Nanobody edits at a helical site on dihydroneopterin aldolase

An aspartate stood at the centre of the site, on a helix that also presented small alanines, arginines and another aspartate. The target was dihydroneopterin aldolase from Alphaproteobacteria, and the binder was a 119-residue nanobody. All structures and binding outcomes described here came from computational prediction, and none was measured.

Target sequence: MTTRDRIFVRDFVLPAEIGIYGHEFGRTQKVRFNVTVELAGSTRGARDLTTVMSYDIVTDAIRAILARGHIQFVEMLAEEIADAVLADERAACVHVRVEKLEIIDGGVGVEIVRERRAPGG

Starting nanobody sequence: EVQLVESGGGLVQPGGSLRLSCAASGRTFSIDIMGWFRQAPGQEREFVALITWSSGFTDYSDSAKGRFTISRDNAKNTVYLQMNSLKPEDTGVYFCAAIDKDTTPWVYWGQGTQVTVSS

The two are predicted to dock like this:
């Protein structure tokens, strides 16, 4: 089994407009993001930013998705983050956990794993 | 403390092209994301495109994908929106907007530039 090098964003908390209930519209609530990206290539010998995927791509993607407007489901948010990260060809697999922090004393949410798929055919 | 000034709007025939510019001034090192919104008469302002300052990540509304391209020139603190294959439904006032690192919704807005697509 070949293991992949990883980059990650851990415990990134942002205010987000999310949820399907009426009281959740027009306001933000704290959401915690944990994203790990398994890289297609090795970090061995990397000499510039174009060789190794930057974690800024991940944090930028999260901020960009939230900036588009209200998100109904944590599952949709997680899928959009995964899709945005996997659009970078240097990402082979992404692990996304999205947690709403204001529902209970703790976190509730979703965790997904998505792998890059080769084009069909 | 960021000022945004749009330019490049005008009247164009369907199928034509326009390039919008948005120059940022003031406390520009704090900008995290810049983007474009538009508003047609009698409608709510809608998202068109954004670009992130750090990695250059871009995103587009469904109506903009394939026709519009957002780009940036960090040295000039300027973003551009290249609009191709314009349609009458693209008519509206186009606003530049920015998100500051210290804030989290779109907090800086330009005054807008009119785009009219009419035969």
């Amino acid at each position: 089994m070949t293991t992949r090098d990883r980059i990650f964003v851990r415990d990134f908390v942002l205010p987000a407009e999310i949820g399907i209930y009426g009281h959740e519209f027009g306001r933000t609530q704290k959401v915690r993001f944990n994203v790990t990206v398994e890289l297609a290539g090795s970090t061995r010998g990397a000499r510039d930013l174009t060789t190794v995927m930057s974690y800024d791509i991940v944090t930028d993607a999260i901020r960009a998705i939230l900036a588009r407007g209200h998100i109904q489901f944590v599952e949709m948010l997680a899928e959009e983050i995964a899709d945005a990260v996997l659009a970078d060809e240097r990402a082979a697999c992404v692990h996304v956990r999205v947690e709403k922090l204001e529902i209970i004393d703790g976190g509730v949410g979703v965790e997904i794993v998505r792998e890059r798929r080769a084009p069909g055919g | 403390e960021v000022q945004l000034v749009e330019s490049g709007g005008g009247l164009v025939q369907p199928g034509g092209s326009l390039r919008l510019s948005c120059a940022a001034s003031g406390r520009t090192f704090s900008i995290d994301i810049m983007g474009w919104f538009r508003q047609a008469p009698g409608q709510e302002r809608e998202f068109v495109a954004l670009i992130t300052w750090s990695s250059g990540f871009t995103d587009y509304s469904d109506s903009a994908k394939g026709r519009f391209t957002i780009s940036r020139d960090n040295a000039k603190n300027t973003v551009y929106l290249q609009m191709n294959s314009l349609k009458p439904e693209d008519t509206g006032v186009y606003f530049c907007a920015a998100i500051d690192k210290d804030t989290t919704p779109w907090v800086y807005w330009g005054q807008g530039t009119q785009v009219t697509v009419s035969s």

Residues were numbered sequentially along each chain, without an antibody numbering scheme. In the starting model, the binder's CDR2 loop lay against that central aspartate, target Asp60, while CDR1 met target Arg63 and CDR3 reached target Ala67. Every edit was made in the binder, and each design was compared with the template, the best design up to that point.

(1) The first design carried p.Ser54Gln in CDR2 and p.Trp106Phe in CDR3. Ser54 had hydrogen-bonded to target Asp56, and Trp106 had rested on target Ala67 and bonded to its backbone. The design was a poorer predicted binder, and it could not be placed reliably. Phenylalanine lacks the indole NH, which may have cost the backbone bond, although the longer glutamine could also have contributed.

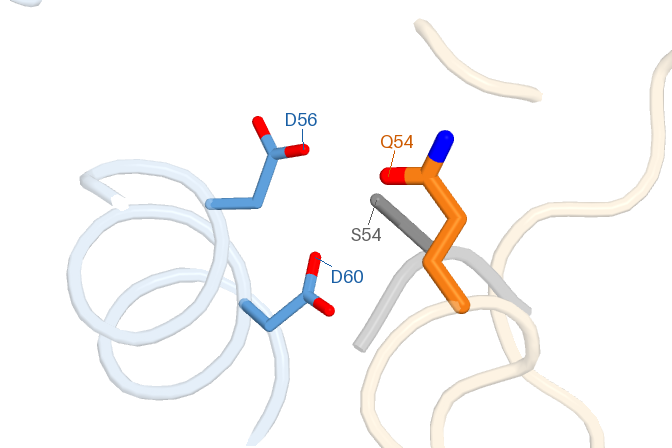
The p.Ser54Gln edit beside target Asp56 and Asp60, with the old side chain in gray, the new one in orange and target residues in blue. In every panel, a dashed line is a polar contact in that particular model; the description keeps to bonds found in a majority of the models.

(2) The edits p.Ile33Ala in CDR1 and p.Ile99Ser in CDR3 shortened side chains that had, respectively, leaned on target Arg63 and grazed target Ala67. The modelled interaction got much weaker, with no dependable binding geometry. Both edits removed hydrophobic bulk, so they may have left the helix poorly covered or the binder's loops poorly supported.

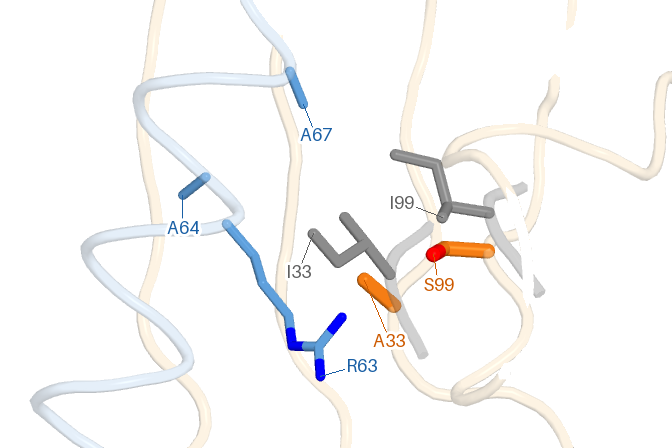
The p.Ile33Ala and p.Ile99Ser edits with target Arg63, Ala64 and Ala67.

(3) This design combined p.Asp32Trp in CDR1 with p.Leu50Tyr, p.Ser54Arg and p.Gly56Gln in CDR2. Asp32 had formed a salt bridge with target Arg63 while lying near the like charge of target Asp60. Leu50 had touched target Ala64, Ser54 had bonded to target Asp56, and Gly56 had skimmed target Asp60. The design was far inferior by the score, and its placement was uncertain. Every replacement was larger, making crowding a plausible cause.

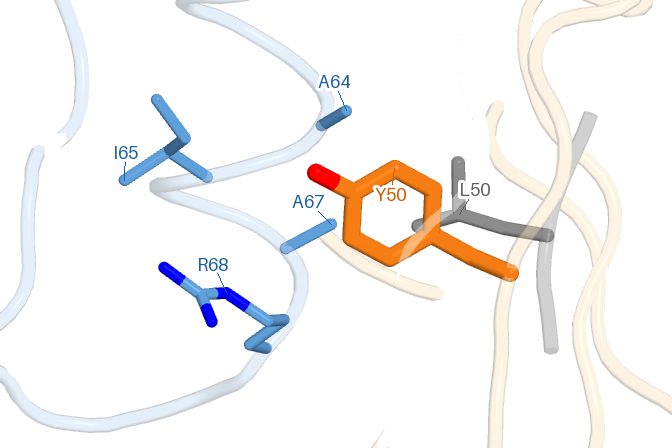
The p.Leu50Tyr edit with target Ala64, Ile65, Ala67 and Arg68.

(4) The CDR2 edits p.Thr52Tyr and p.Ser55Leu replaced residues that had both hydrogen-bonded to target Asp60. Ser55 had bonded through its backbone as well, and had lain against target Asp56 and Ile57. The pair was predicted to be strongly deleterious, and no trustworthy complex emerged. Short hydroxyl side chains suit a nearby carboxylate, whereas leucine offers no side-chain donor and tyrosine probably held its hydroxyl too far out.

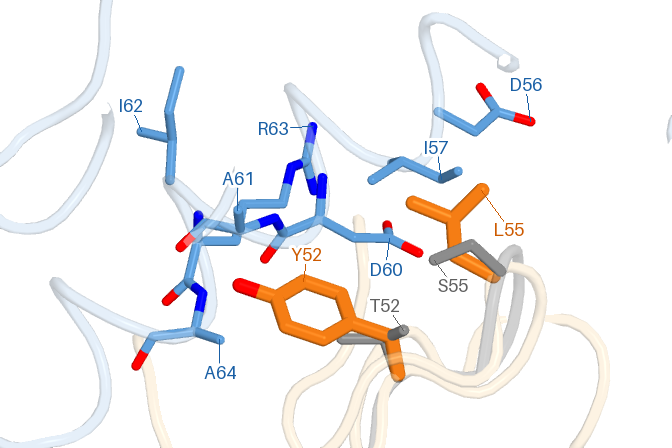
The p.Thr52Tyr and p.Ser55Leu edits, laid onto the earlier design's pose, with target Asp56, Ile57, Asp60 and Ala64.

(5) Next came p.Leu50Gly and p.Ile99Glu, at residues that had contacted target Ala64 and, lightly, target Ala67. The design was predicted to bind much more weakly and had no well-defined position on the target. Glycine probably left a gap, while glutamate brought a charge toward an alanine that could not compensate it.

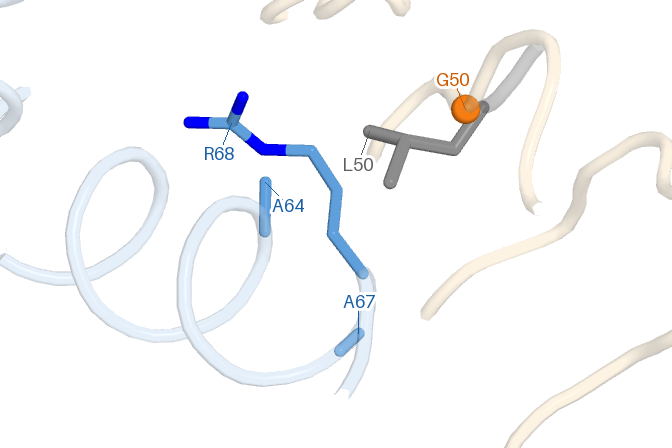
The p.Leu50Gly edit with target Ala64, Ala67 and Arg68.

(6) The edits were p.Asp32Glu, p.Leu50Asp, p.Gly56Ser and p.Phe57Met. Asp32 had paired with target Arg63, and Gly56 had brushed target Asp60. Leu50 had met target Ala64, and Phe57 in CDR2 had covered target Ala61, Ala64 and Ala84. The result was a far poorer predicted binder that could not be positioned with confidence. A carboxylate facing the alanine patch was one likely liability, though it was not tested alone.

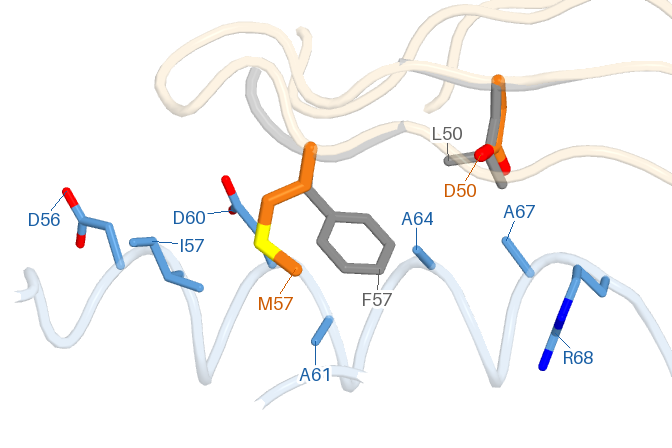
The p.Phe57Met and p.Leu50Asp edits, laid onto the earlier design's pose, with target Asp60, Ala61, Ala64 and Arg68.

(7) This design joined p.Asp32Trp, p.Thr52Ala, p.Ser55Ala and p.Phe57Tyr. The old residues had supplied the salt bridge to target Arg63, the hydroxyl bonds to target Asp60 and the cover over the target's alanines. The modelled interaction got weaker, and the docking was unreliable. Alanine would hardly crowd the helix, so the missing hydroxyls may have mattered in themselves, but the aromatic edits could not be excluded.

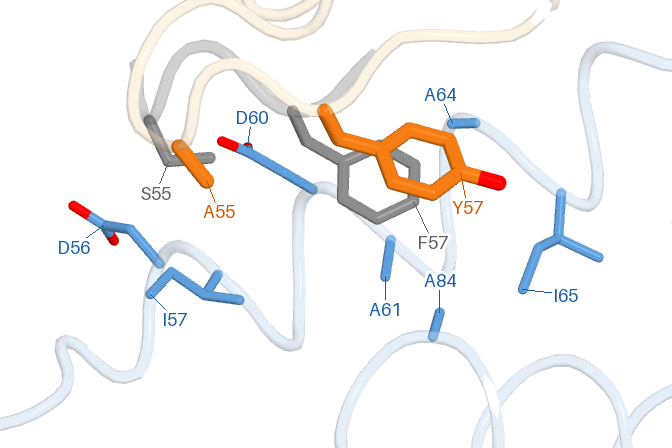
The p.Phe57Tyr and p.Ser55Ala edits with target Asp56, Ile57, Asp60, Ala61 and Ala64.

(8) The edits p.Ser54Thr and p.Phe57Leu altered the hydrogen-bond partner of target Asp56 and the ring over target Ala61, Ala64 and Ala84. Together they were predicted to be neutral, and the template was retained. Thr54 touched Asp56 without bonding, and Leu57 kept only Ala61. Binder Thr104 gained a bond to the backbone of target Pro15, while binder Ser55 lost contact with Asp56. Neither the Ser54 bond nor the aromatic ring appeared essential.

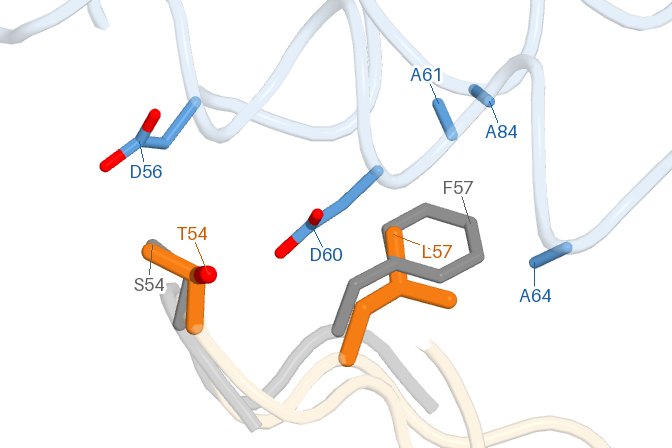
The p.Phe57Leu and p.Ser54Thr edits with target Asp56, Ala61, Ala64 and Ala84.

(9) Here p.Ser54Pro was paired with p.Val107Asn in CDR3. Ser54 had bonded to target Asp56, whereas Val107 had made no consistent contact. The design was predicted to bind more tightly and became the template. Pro54 rested against Asp56 without a hydrogen bond, and Asn107 remained off the target. The contacts did not explain the gain. Proline may have stiffened CDR2 in a suitable shape, or Asn107 may have acted indirectly.

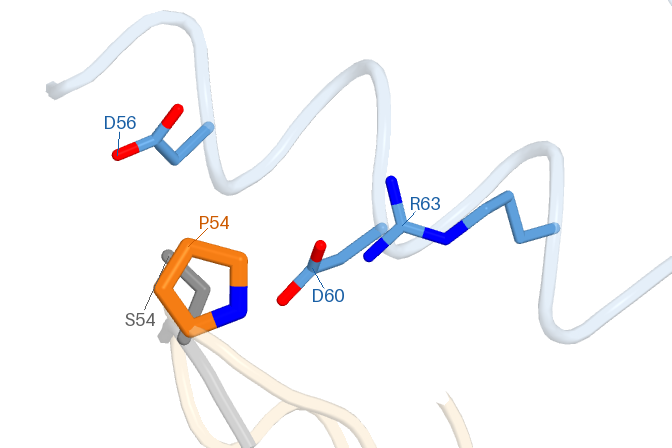
The p.Ser54Pro edit with target Asp56, Asp60 and Arg63.

(10) The edits p.Gly56Asp and p.Pro105Ala, the latter in CDR3, changed residues that had only grazed target Asp60 and Glu17, respectively. The design was about equal by the score and was not carried forward. The new aspartate stayed marginal, and Ala105 had no stable partner. Binder Asp100 and Thr103 gained backbone bonds to target Arg63, and binder Thr104 met target Leu14, but binder Ser55 lost some contact with Asp60. These shifts may have offset one another.

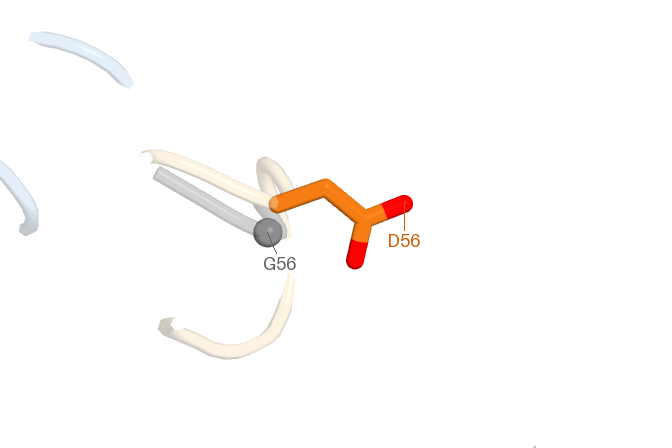
The p.Gly56Asp edit, with no target residue near enough to be drawn.

(11) This design carried p.Asp32Asn and p.Pro105Arg. In the template, Asp32 had only brushed target Arg63, as Pro105 had target Glu17. The modelled interaction got stronger, and both edits were kept. Arg105 formed a salt bridge with Glu17, and Asn32 settled against Arg63. Binder Lys101 gained a backbone bond to Arg63, while binder Thr104 met target Leu14 and bonded to the backbone of target Pro15. The new charge pair probably anchored CDR3, although removing a negative charge near target Asp60 may also have helped.

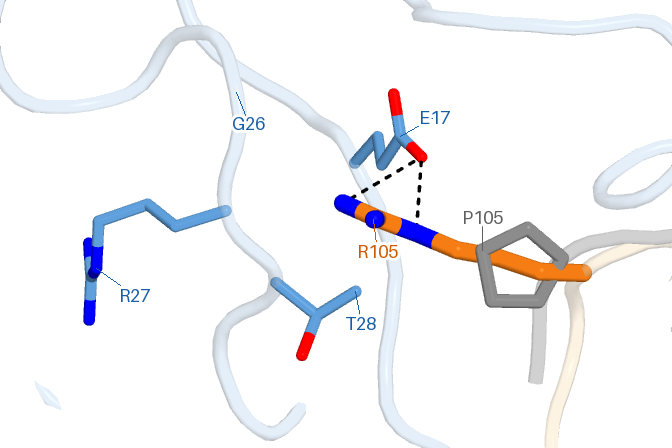
The p.Pro105Arg edit with target Glu17, Gly26, Arg27 and Thr28.

(12) The edits were p.Ser55Tyr, p.Phe57Trp and p.Asp59Leu in CDR2, with p.Thr104Gln in CDR3. Ser55 had bonded to target Asp60, Phe57 had covered the target's alanines, and Asp59 had paired with target Arg68. Thr104 had bonded to target Pro15 and touched target Leu14 and Leu66. This was a much poorer predicted binder. Trp57 and Leu59 reached target Ile65, and Gln104 moved to target Arg63, but the replaced residues' polar bonds disappeared, as did binder Lys101's bond to Arg63. Extra hydrophobic contact apparently could not replace them.

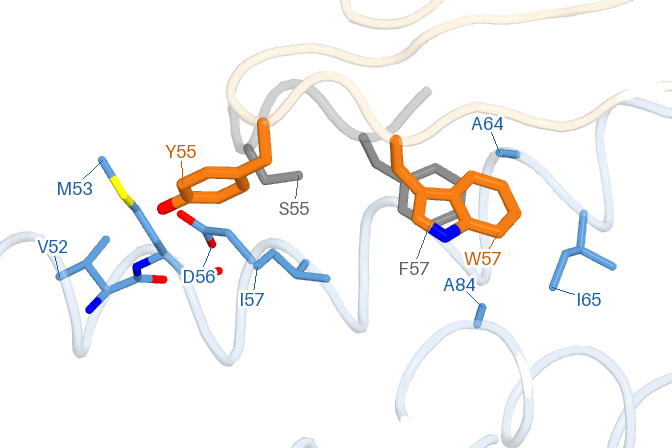
The p.Phe57Trp and p.Ser55Tyr edits with target Asp56, Ile57, Ala64, Ile65 and Ala84.

(13) This design combined p.Pro54Lys with p.Ile99Leu, p.Lys101Arg and p.Thr104Ile in CDR3. Pro54 had touched target Asp56, and Ile99 target Ala67. Lys101 had made a backbone bond to target Arg63, and Thr104 had bonded to target Pro15. The set was predicted to be deleterious. Lys54 and Leu99 kept the same partners, with no salt bridge from the lysine. Arg101 retained the backbone bond but brought its charge close to Arg63, and Ile104 made only nonpolar contacts. Repulsion and the lost Pro15 bond were plausible costs.

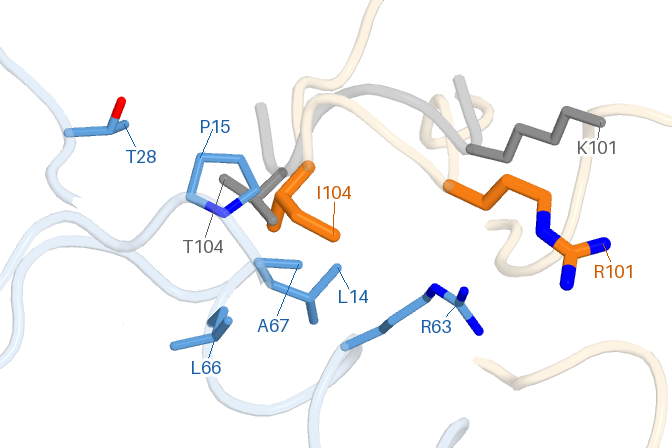
The p.Thr104Ile and p.Lys101Arg edits with target Leu14, Pro15, Arg63 and Leu66.

(14) The edits p.Thr52Asn and p.Pro54His replaced a hydrogen-bond donor to target Asp60 and the ring resting on target Asp56. Much weaker binding was predicted. Asn52 scarcely reached Asp60, His54 had no lasting contact, and binder Ser55 came away from target Asp56 and Ile57. Binder Tyr60 gained a backbone bond to target Arg68, suggesting that CDR2 had shifted. Polarity alone seemed insufficient to hold the loop against Asp60.

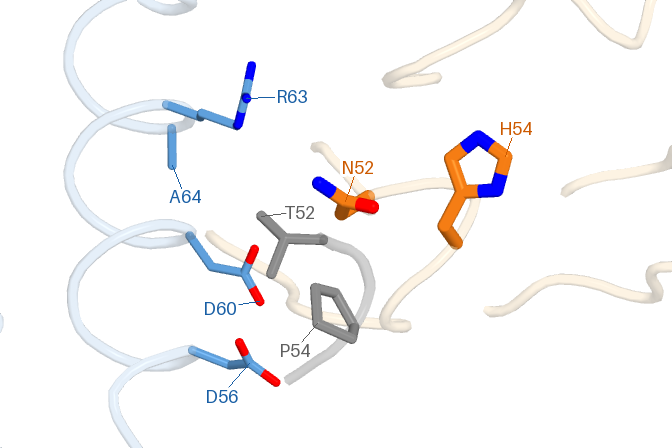
The p.Thr52Asn and p.Pro54His edits with target Asp56, Asp60, Arg63 and Ala64.

(15) The edits p.Asn32Thr, p.Leu50Trp, p.Pro54Arg and p.Arg105Ser replaced the partners of target Arg63, Ala64, Asp56 and Glu17, in that order. By the score the design was far inferior, and its binding geometry was unresolved. Serine could not preserve the salt bridge to Glu17, and tryptophan may have been too large beside Ala64, but no cause was isolated.

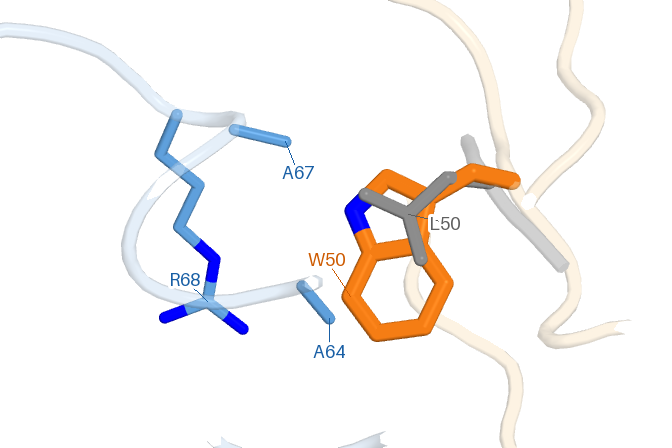
The p.Leu50Trp edit with target Ala64, Ala67 and Arg68.

(16) This design carried p.Trp53Ile and p.Phe57Ile in CDR2, with p.Thr103Asp and p.Thr104Ser in CDR3. Trp53 and Thr103 had skimmed target Asp60 and Arg63, respectively. Phe57 had covered the target's alanines, and Thr104 had bonded to target Pro15. The design was a better predicted binder and became the template. Ile53 and Asp103 remained peripheral, Ile57 lay on target Asp60 and Ala61, and Ser104 kept the Pro15 bond and contact with target Leu66. Binder Thr52 met target Ala64 as binder Leu50 left it, and binder Ser55 gained bonds to the backbone of target Asp56 and Ile57. The smaller side chains may have let CDR2 sit closer.

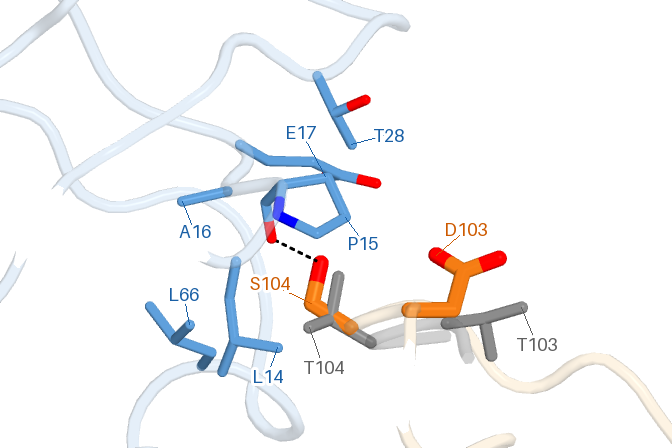
The p.Thr104Ser and p.Thr103Asp edits with target Leu14, Pro15, Glu17 and Leu66.

(17) Next, p.Ile33Leu accompanied p.Ser55Asn. Ile33 had leaned on target Arg63, and Ser55 had bonded to target Asp60 and to the backbone of target Asp56 and Ile57. The modelled interaction got weaker. Leu33 kept Arg63 and added target Ala67, while Asn55 retained the Asp56 and Asp60 bonds but lost the one to Ile57. The amide may have fitted less well than a hydroxyl, although these modest changes did not clearly explain the result.

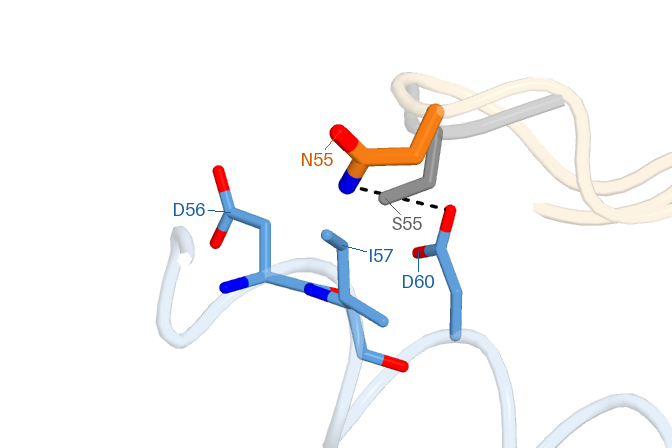
The p.Ser55Asn edit with target Asp56, Ile57 and Asp60.

(18) The edits were p.Ile53Leu, p.Asp102His, p.Ser104Asn and p.Arg105His. Ile53 had grazed target Asp60, and Asp102 in CDR3 had grazed target Leu14 and Pro15. Ser104 had bonded to Pro15. Arg105 had paired with target Glu17, bonded to the backbone of target Gly26 and lain along target Arg27 and Thr28. The design was predicted to bind far more weakly. Leu53 and His105 held no steady contacts, His102 stayed marginal, and Asn104 bonded to target Arg63 instead of Pro15. Histidine, shorter and mostly uncharged, probably could not stand in for arginine.

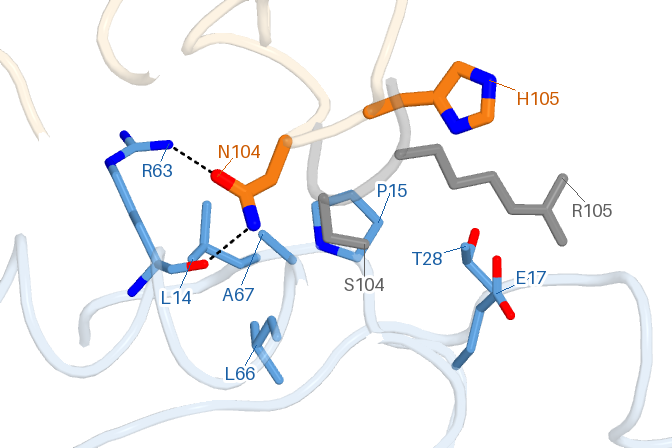
The p.Ser104Asn and p.Arg105His edits with target Pro15, Glu17, Thr28 and Arg63.

(19) This design combined p.Asn32Glu, p.Ser55Lys, p.Asp59Tyr and p.Lys101Glu. Asn32 had touched target Arg63, and Lys101 had made a backbone bond to it. Ser55 had bonded to target Asp56, Ile57 and Asp60, and Asp59 had paired with target Arg68. The edits were predicted to be strongly deleterious, leaving no credible arrangement of the complex. The new charges nominally complemented the target, but lysine probably did not fit the serine's place, and tyrosine could not form the salt bridge.

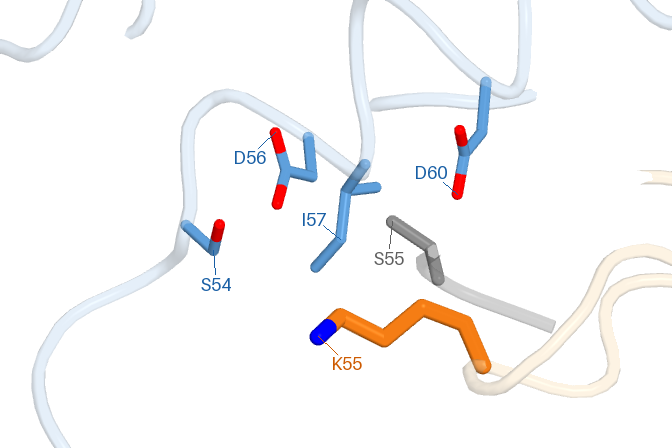
The p.Ser55Lys edit with target Ser54, Asp56, Ile57 and Asp60.

Design 16 was the best overall. It was far superior to the starting nanobody by the score, and its interface was predicted with confidence. It had accumulated p.Asp32Asn, p.Trp53Ile, p.Ser54Pro, p.Phe57Ile, p.Thr103Asp, p.Thr104Ser, p.Pro105Arg and p.Val107Asn.

Final nanobody sequence: EVQLVESGGGLVQPGGSLRLSCAASGRTFSINIMGWFRQAPGQEREFVALITIPSGITDYSDSAKGRFTISRDNAKNTVYLQMNSLKPEDTGVYFCAAIDKDDSRWNYWGQGTQVTVSS

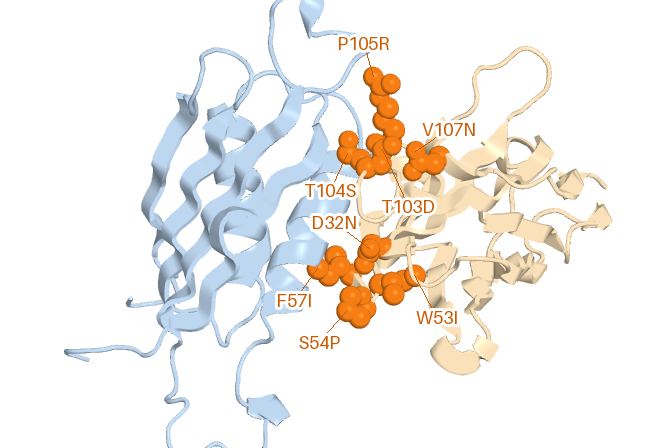
The whole final complex, with the target in pale blue, the binder in pale orange and the side chains that differ from the start as orange spheres.

Because edits always came in groups, the preferences at individual positions remained inferences. At the helix, the predictions favored short hydroxyl side chains, binder Thr52 and Ser55, directed at target Asp60. Compact nonpolar residues suited the surroundings, with binder Pro54 on target Asp56, binder Ile57 on target Ala61, and binder Ile33 and Ile99 against target Arg63 and Ala67. Neutral binder Asn32 also lay against Arg63, to which binder Lys101 bonded through its backbone. Farther along, binder Trp106 bonded to the backbone of target Ala67, and target Arg68 was held by a salt bridge from binder Asp59 and by contact with framework Phe47. Beside the helix, the predictions favored a hydroxyl residue at binder position 104 for the backbone of target Pro15, and the long, positive binder Arg105 for target Glu17 and the neighbouring loop.

The predictions disfavored designs that enlarged or removed the hydroxyl side chains at binder positions 52 and 55, replaced binder Leu50 with an aromatic, acidic or glycine residue, or gave up the salt bridges to target Glu17 or Arg68. Added bulk and nominally complementary charges did not make up for losing these closely fitted contacts.